# Designing a minibinder for an archaeal CRISPR type III-associated protein domain-containing protein

Target sequence: MSKLGPDLVLDFDRIRRLTIVEGALVNETPLRVGVGREAPLGSPVELAVITMKVNGRRRPYIPGSSLKGVFRSFIEQLARSSYPQLHDPWQFNDVENEEKDGFCVVCAIFGNKQVASHVRIYDAMPQSEPSISIRTGVGINREFQAVEPEVYYTEEFVNPGSKWKFRMDILNIEFPGEGDERSRYLRELFTTLKTVGLQVGARRSVGMGLIKLVDAKYKTYSIVDGALKLIDDGEL

Starting binder sequence: GDDAAVVRQFILQEAAFMFFEFAQELMEEEGIPEEDLDEFFRMMEDFLARDDHNPDTARAEVEGIFEEFAERRRRRRQ

Predicted starting complex, target first:
């Protein structure tokens, strides 16, 4: 029962406005590090930080797809208080019904198979060299039970306090204004990121992966007299 | 809608972000003439308004617009 019609959701044939949100993500608790790995087929993204080796150097970053999944889940949770029968993204199959009854507000932000995303969330590259710790874990090899010694393994973690470049582009949504319901959900997302934070990656149950947004600013461009011009900016 | 409308939507979404990325680079240029920005915007709007995009060539077409725009700028400055 969203009030979002096709004029607001299927509107990629024109740029009415574009808002760029930039800032820094700070991990308040450790982030688990993986090496060049994307989520396995059919499972959620579990790694908060992925590294790549470029010219002999490790290049850690927080994948934009990981952030998008976390942000989408948060907004879905908020939206269910107003729309208890929200569909799952993979169950949305009929744009024609939503054109009649109103679009799913979550899909009208993040997209689905039939509705393009109105946001783009970039990989969060480090603002400064992250501090990484190595921890030794102990496992038991069940195939050899009492015959083999315990198996040792290492895990890498980004220590608390590292900063990551944040950027989200928001197309054709009147953000941070009051005229578009999607803006309210995005404002709640950013308020939560600035205050409580959100958890990304593995080991959330033990308090890992908490990120907060600091120094968030936005710039909005719109078409004025036939040119793309900066029409608004501010702090979030 | 039908499959063609859905495909067009995703083409336009990608194109819009490509156009914006290019425009952001232009706006970082000191002293860029307002005429150049106006023309780039018109070329962008013309592309986004079409309803005959080919999904196999649309990206190359947008890149071609960037090249044509750069060519037109060179002619004006000479």

All structures and binding outcomes here come from computation, and none has been measured.

## Mutant 1

Q: The binder's first helix changes Ala16 to Val and Phe17 to Tyr. Ala16 touches target Ile15, while Phe17 lies against target Val119, Arg120, Asp169 and Leu171. Is this a predicted upgrade or downgrade?

A: A downgrade. Val16 adds target Leu171, but Tyr17 loses both Val119 and Leu171. Its hydroxyl may suit this partly greasy site poorly.

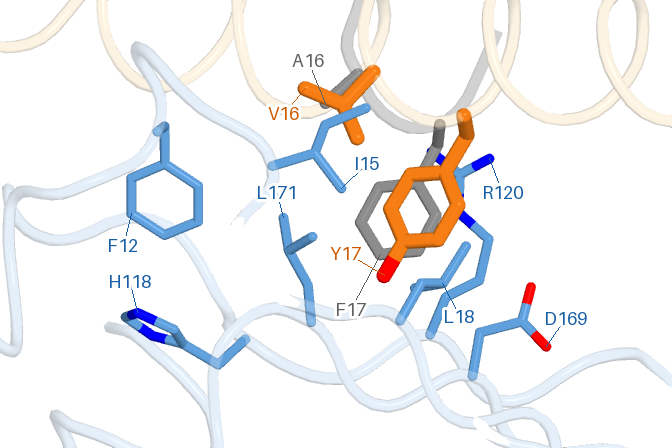
Phe17 to Tyr and Ala16 to Val near target Ile15, Arg120 and Leu171, with old side chains gray, new ones orange and target residues blue. Throughout, dashed lines are the polar contacts of just the one model drawn; the text follows the consensus of the predictions, so the two can differ.

## Mutant 2

Q: Binder Gln24 touches target Ile20 and hydrogen-bonds to Arg167; Met27 rests on target Tyr221 and Leu228. Do Gln24 to Leu and Met27 to Arg compromise predicted binding?

A: No, they improve it, and this becomes the parent sequence. Both new side chains meet target Tyr221 and Leu228, and Arg27 hydrogen-bonds to the Leu228 backbone. Binder Glu21 now forms a salt bridge with target Arg167. Covering the hydrophobic patch while giving Arg167 a charged partner probably helps.

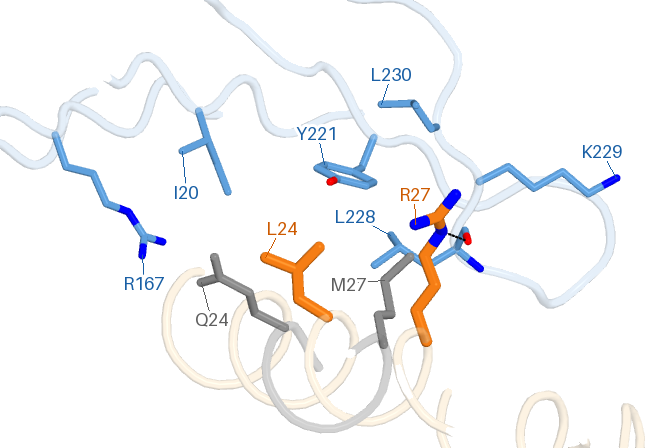
Met27 to Arg and Gln24 to Leu near target Arg167, Tyr221 and Leu228.

## Mutant 3

Q: Binder Val6 touches target Gln114; Gln13 contacts target Phe12 and Ala116 and hydrogen-bonds to the Ser117 backbone. How do Val6 to His and Gln13 to Tyr affect modelled affinity?

A: It falls sharply. His6 adds target Val95, and Tyr13 hydrogen-bonds to target Arg120 instead of Ser117. The backbone bond may matter more, or the rings may be too bulky here.

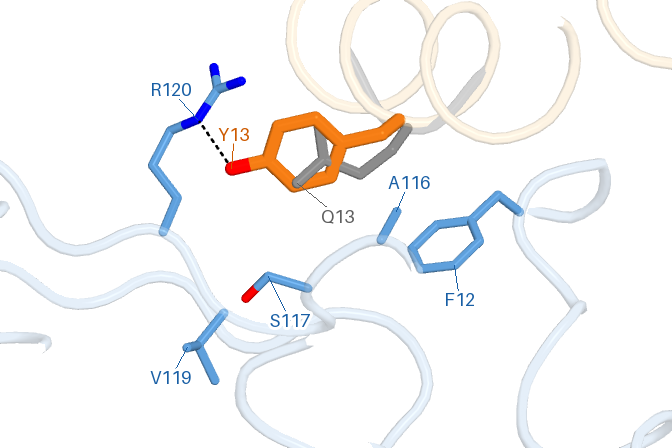
Gln13 to Tyr near target Phe12, Ala116, Ser117 and Arg120.

## Mutant 4

Q: Binder Glu14 forms a salt bridge with target Arg120, and Phe17 contacts target Leu18, Arg120, Asp169 and Leu171. Is any binding benefit expected from Glu14 to Met and Phe17 to Ile?

A: None; the pair is a predicted liability. Met14 finds no lasting partner, and Ile17 reaches only target Arg120. Hydrophobicity alone apparently replaces neither the charge nor the broad ring.

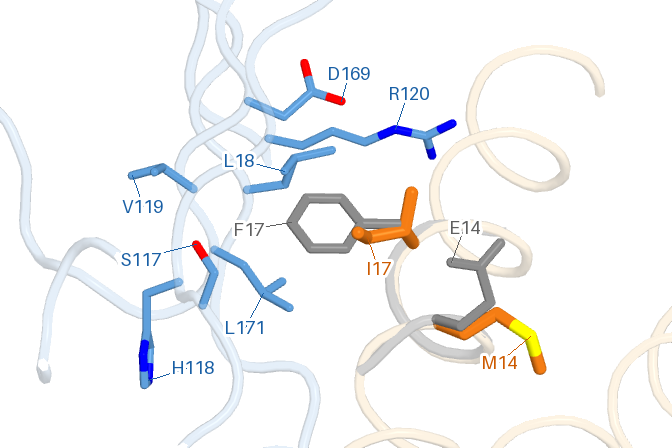
Phe17 to Ile and Glu14 to Met near target Leu18, Arg120 and Leu171.

## Mutant 5

Q: The mutations are Glu14 to Leu, Glu21 to Asp and Ala23 to Val. The binder's glutamates pair with target Arg120 and Arg167 respectively, and Ala23 grazes target Leu228. Where does predicted binding stand against the parent sequence?

A: Far behind. Leu14 loses contact, and Asp21 switches to target Arg120. Val23 meets target Leu228, but binder Arg27 loses Tyr221 and its backbone hydrogen bond. Removing an acid and disturbing Arg27 may both contribute.

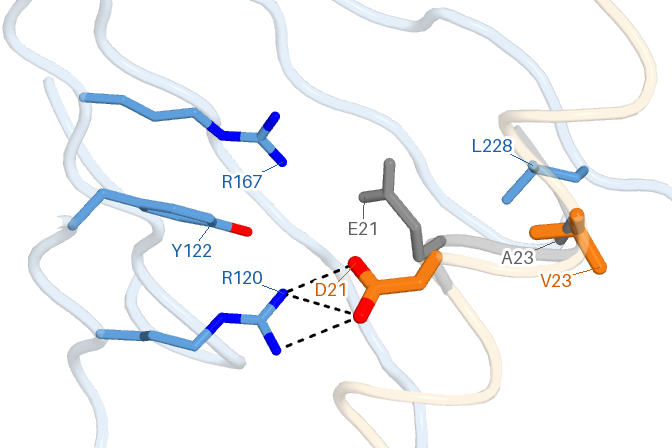
Glu21 to Asp and Ala23 to Val near target Arg120, Arg167 and Leu228.

## Mutant 6

Q: Binder Glu21 pairs with target Arg167. On the second helix, Phe41 covers target Ile223 and Gly226 through Leu228, and Leu48 touches target Asp13 and Ile15. Are Glu21 to Asp, Phe41 to Leu and Leu48 to Phe a predicted upgrade or downgrade?

A: Neither; it is a sideways move, and the parent sequence stays. Asp21 takes over target Arg120 from binder Glu14, Leu41 gives up only Leu228, and Phe48 keeps the same partners. These hydrophobic sites seem flexible, and Asp21 alone is unlikely to explain mutant 5.

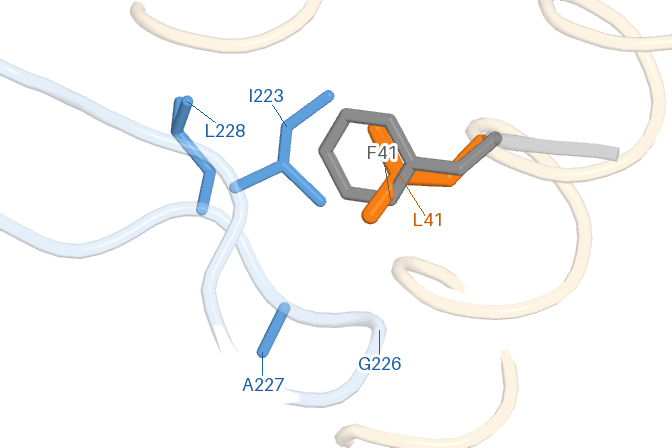
Phe41 to Leu near target Ile223, Gly226, Ala227 and Leu228.

## Mutant 7

Q: Binder Phe20 sits among target Ile15, Arg17, Leu18, Leu171 and Leu228, while Leu48 touches target Asp13 and Ile15. Do Phe20 to Tyr and Leu48 to Ala compromise predicted binding?

A: Yes. Tyr20 keeps its neighbours and hydrogen-bonds to the target's Arg17 backbone, but Ala48 loses contact and binder Glu21 loses its salt bridge. These losses seem to outweigh the gains, which include a bridge from binder Arg8 to target Asp13.

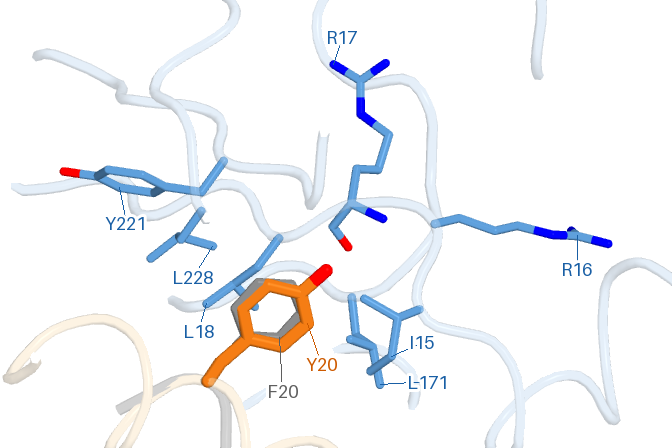
Phe20 to Tyr near target Ile15, Arg17, Leu18 and Leu228.

## Mutant 8

Q: Binder Glu21 pairs with target Arg167, Ala23 brushes target Leu228, and Leu24 covers target Tyr221 and Leu228. What do Glu21 to Trp, Ala23 to Tyr and Leu24 to Phe do to computed affinity?

A: It drops steeply. Tyr23 adds target Ile223 and a hydrogen bond to the Gly226 backbone, and Phe24 adds target Ile20. However, Trp21 has no stable partner, and binder Arg27 again loses Tyr221 and its hydrogen bond. Added bulk apparently cannot repay the lost polar interactions.

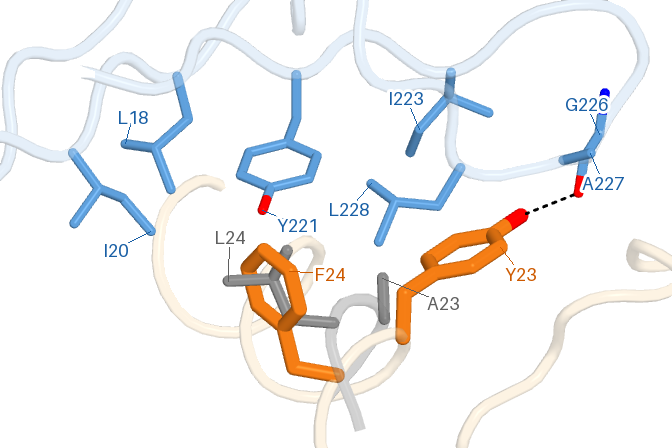
Leu24 to Phe and Ala23 to Tyr near target Ile20, Tyr221, Ile223 and Leu228.

## Mutant 9

Q: Binder Arg8 skims target Asp13, Glu21 pairs with target Arg167, and Leu37 grazes target Gly226 and Ala227. Is any benefit predicted from Arg8 to Phe, Glu21 to Met and Leu37 to Lys?

A: None; they are a serious liability. Phe8 and Lys37 make no lasting contact, and Met21 touches target Arg167 without a complementary charge. Binder Arg27 also loses its hydrogen bond. The missing salt bridge is one plausible cause.

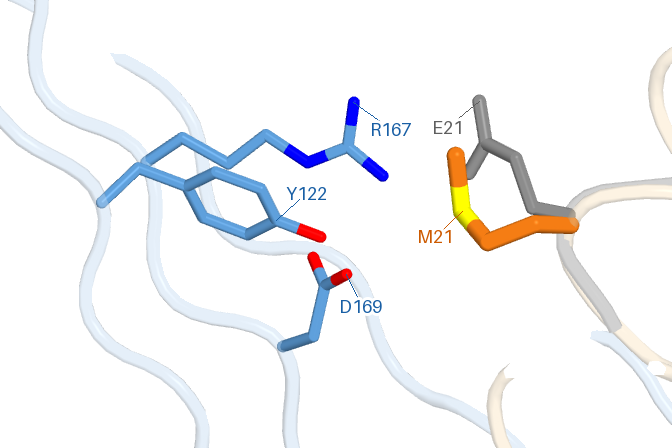
Glu21 to Met near target Tyr122, Arg167 and Asp169.

## Mutant 10

Q: Binder Phe10 lies along target Lys113 through Ala116, Phe17 covers the patch around target Leu171, and Glu21 pairs with target Arg167. Where do Phe10 to Tyr, Phe17 to Arg and Glu21 to Ser leave predicted binding?

A: Far behind the parent sequence. Tyr10 trades much of its packing for hydrogen bonds to the target backbone at Asn112 and Val115. Ser21 loses contact, and the binder's new Arg17 sits against target Arg120, where like charges probably repel.

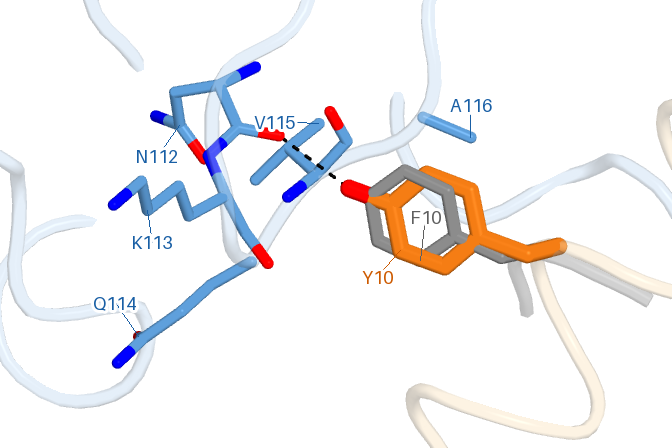
Phe10 to Tyr beside target Asn112 through Ala116.

## Mutant 11

Q: Binder Phe17 contacts target Leu18, Arg120, Asp169 and Leu171; Arg27 touches target Tyr221 and hydrogen-bonds to Leu228. Are Phe17 to Asn and Arg27 to Gln a predicted upgrade or downgrade?

A: A large downgrade. Gln27 keeps the hydrogen bond but loses target Tyr221, while Asn17 retains only target Arg120. Uncovering the leucines beneath the ring is the likelier cost.

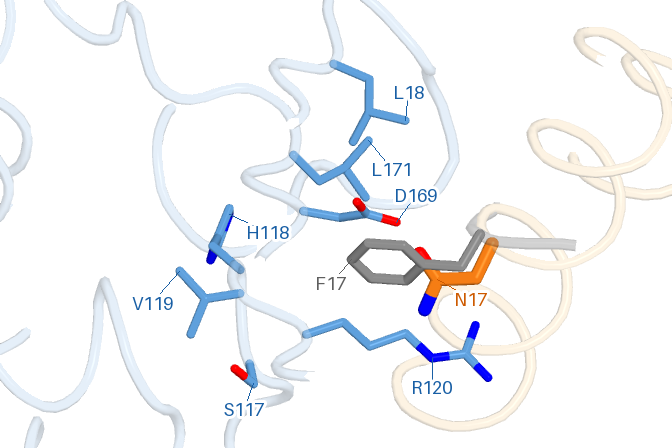
Phe17 to Asn near target Leu18, Arg120, Asp169 and Leu171.

## Mutant 12

Q: Binder Asp2 has no steady partner, Glu14 pairs with target Arg120, and Phe41 covers target Ile223 and Gly226 through Leu228. Do Asp2 to Arg, Glu14 to Asp and Phe41 to Ile compromise predicted binding?

A: No, it improves, and this mutant becomes the parent sequence. Arg2 forms a salt bridge with target Glu96, Asp14 keeps Arg120, and Ile41 holds Ile223 and Leu228. Binder Glu45 also reaches target Ile223. The new charge pair may drive the gain, though no mutant tests it alone.

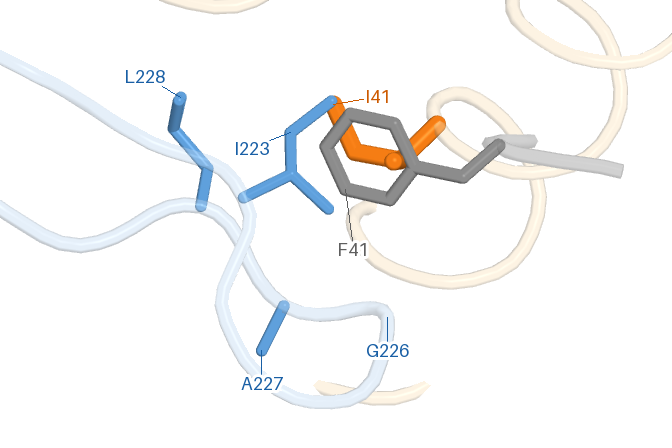
Phe41 to Ile near target Ile223, Gly226, Ala227 and Leu228.

## Mutant 13

Q: Binder Phe17 now touches target Leu18, Val119, Arg120, Asp169 and Leu171, and Glu45 rests on target Ile223. How do Phe17 to Glu and Glu45 to Leu affect modelled affinity?

A: It decreases greatly. Leu45 keeps target Ile223, but Glu17 touches only target Arg120, without a salt bridge. This site seems to need a nonpolar ring despite its charged neighbours.

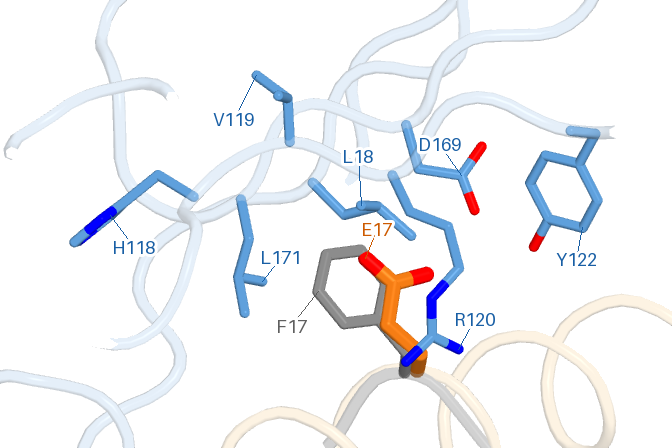
Phe17 to Glu near target Leu18, Val119, Arg120 and Asp169.

## Mutant 14

Q: Binder Val6 touches target Gln114, Leu48 rests on target Asp13 and Ile15, and Ala49 brushes Asp13. Is any benefit expected from Val6 to Pro, Leu48 to Ala and Ala49 to Ser?

A: None; predicted binding suffers badly. Pro6 and Ser49 lose contact, Ala48 only grazes target Asp13, and binder Glu21 loses its salt bridge. Proline may distort the first helix, while alanine again looks too short at position 48.

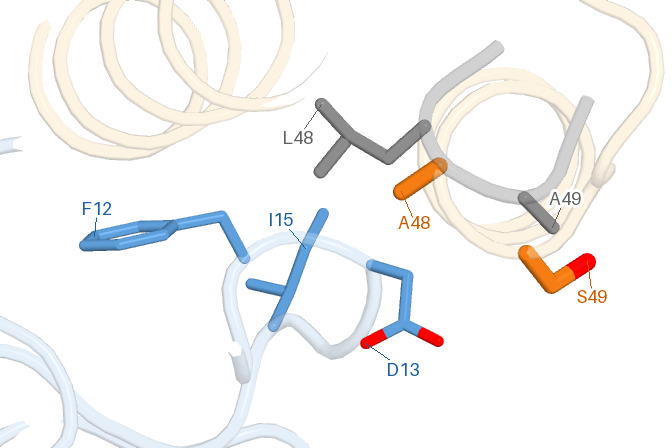
Leu48 to Ala and Ala49 to Ser near target Phe12, Asp13 and Ile15.

## Mutant 15

Q: Binder Leu12 contacts target Phe12 and Asp13, while Ala23 and Leu37 both graze target Leu228. Where do Leu12 to Tyr, Ala23 to Leu and Leu37 to Phe put predicted binding?

A: Far behind the parent sequence. Tyr12 keeps the same partners, Leu23 meets target Leu228, and Phe37 loses contact. Binder Ile41 and Glu45 lose target Leu228 and Ile223 respectively. Crowding may displace the second helix, but the contacts do not clearly explain so large a drop.

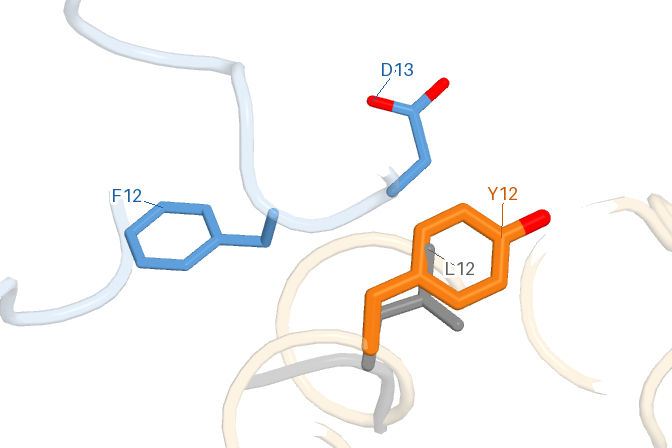
Leu12 to Tyr near target Phe12 and Asp13.

## The final design

Mutant 12 is the best overall, with far better predicted binding than the start and a confidently modelled interface. It carries Asp2 to Arg, Glu14 to Asp, Gln24 to Leu, Met27 to Arg and Phe41 to Ile.

Final binder sequence: GRDAAVVRQFILQDAAFMFFEFALELREEEGIPEEDLDEFIRMMEDFLARDDHNPDTARAEVEGIFEEFAERRRRRRQ

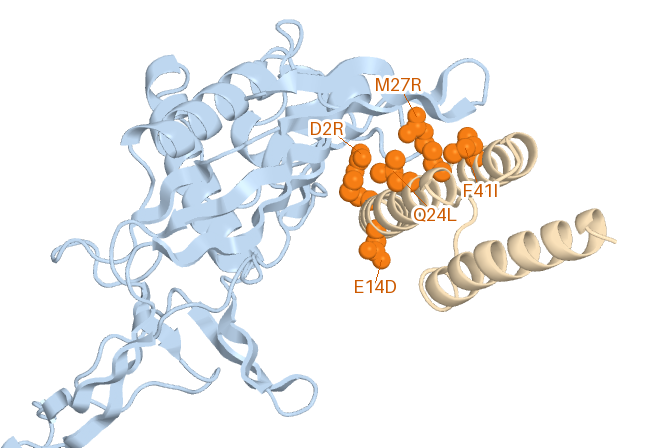
The final complex, with the target pale blue, the binder pale orange and side chains that differ from the start as orange spheres.

## What this target wants

The predictions favor a hydrophobic face on the binder's first helix: Phe17 over target Leu18, Val119 and Leu171, Phe20 between target Ile15 and Leu228, and Leu24 and Arg27 by target Tyr221 and Leu228. Binder Phe10 lies along the target's 113–116 loop, with Gln9 and Gln13 bonding to the backbone there and just beyond. The second helix contributes sizeable hydrophobic side chains at 41 and 48.

They also favor complementary charges: arginine at binder position 2 for target Glu96, and acids at 14 and 21 for target Arg120 and Arg167.

The predictions argue against replacing binder Phe17, neutralizing either acid, enlarging Ala23, shrinking Leu48 to alanine or putting proline at position 6. Every mutant combines mutations, so advice on any single position remains an inference.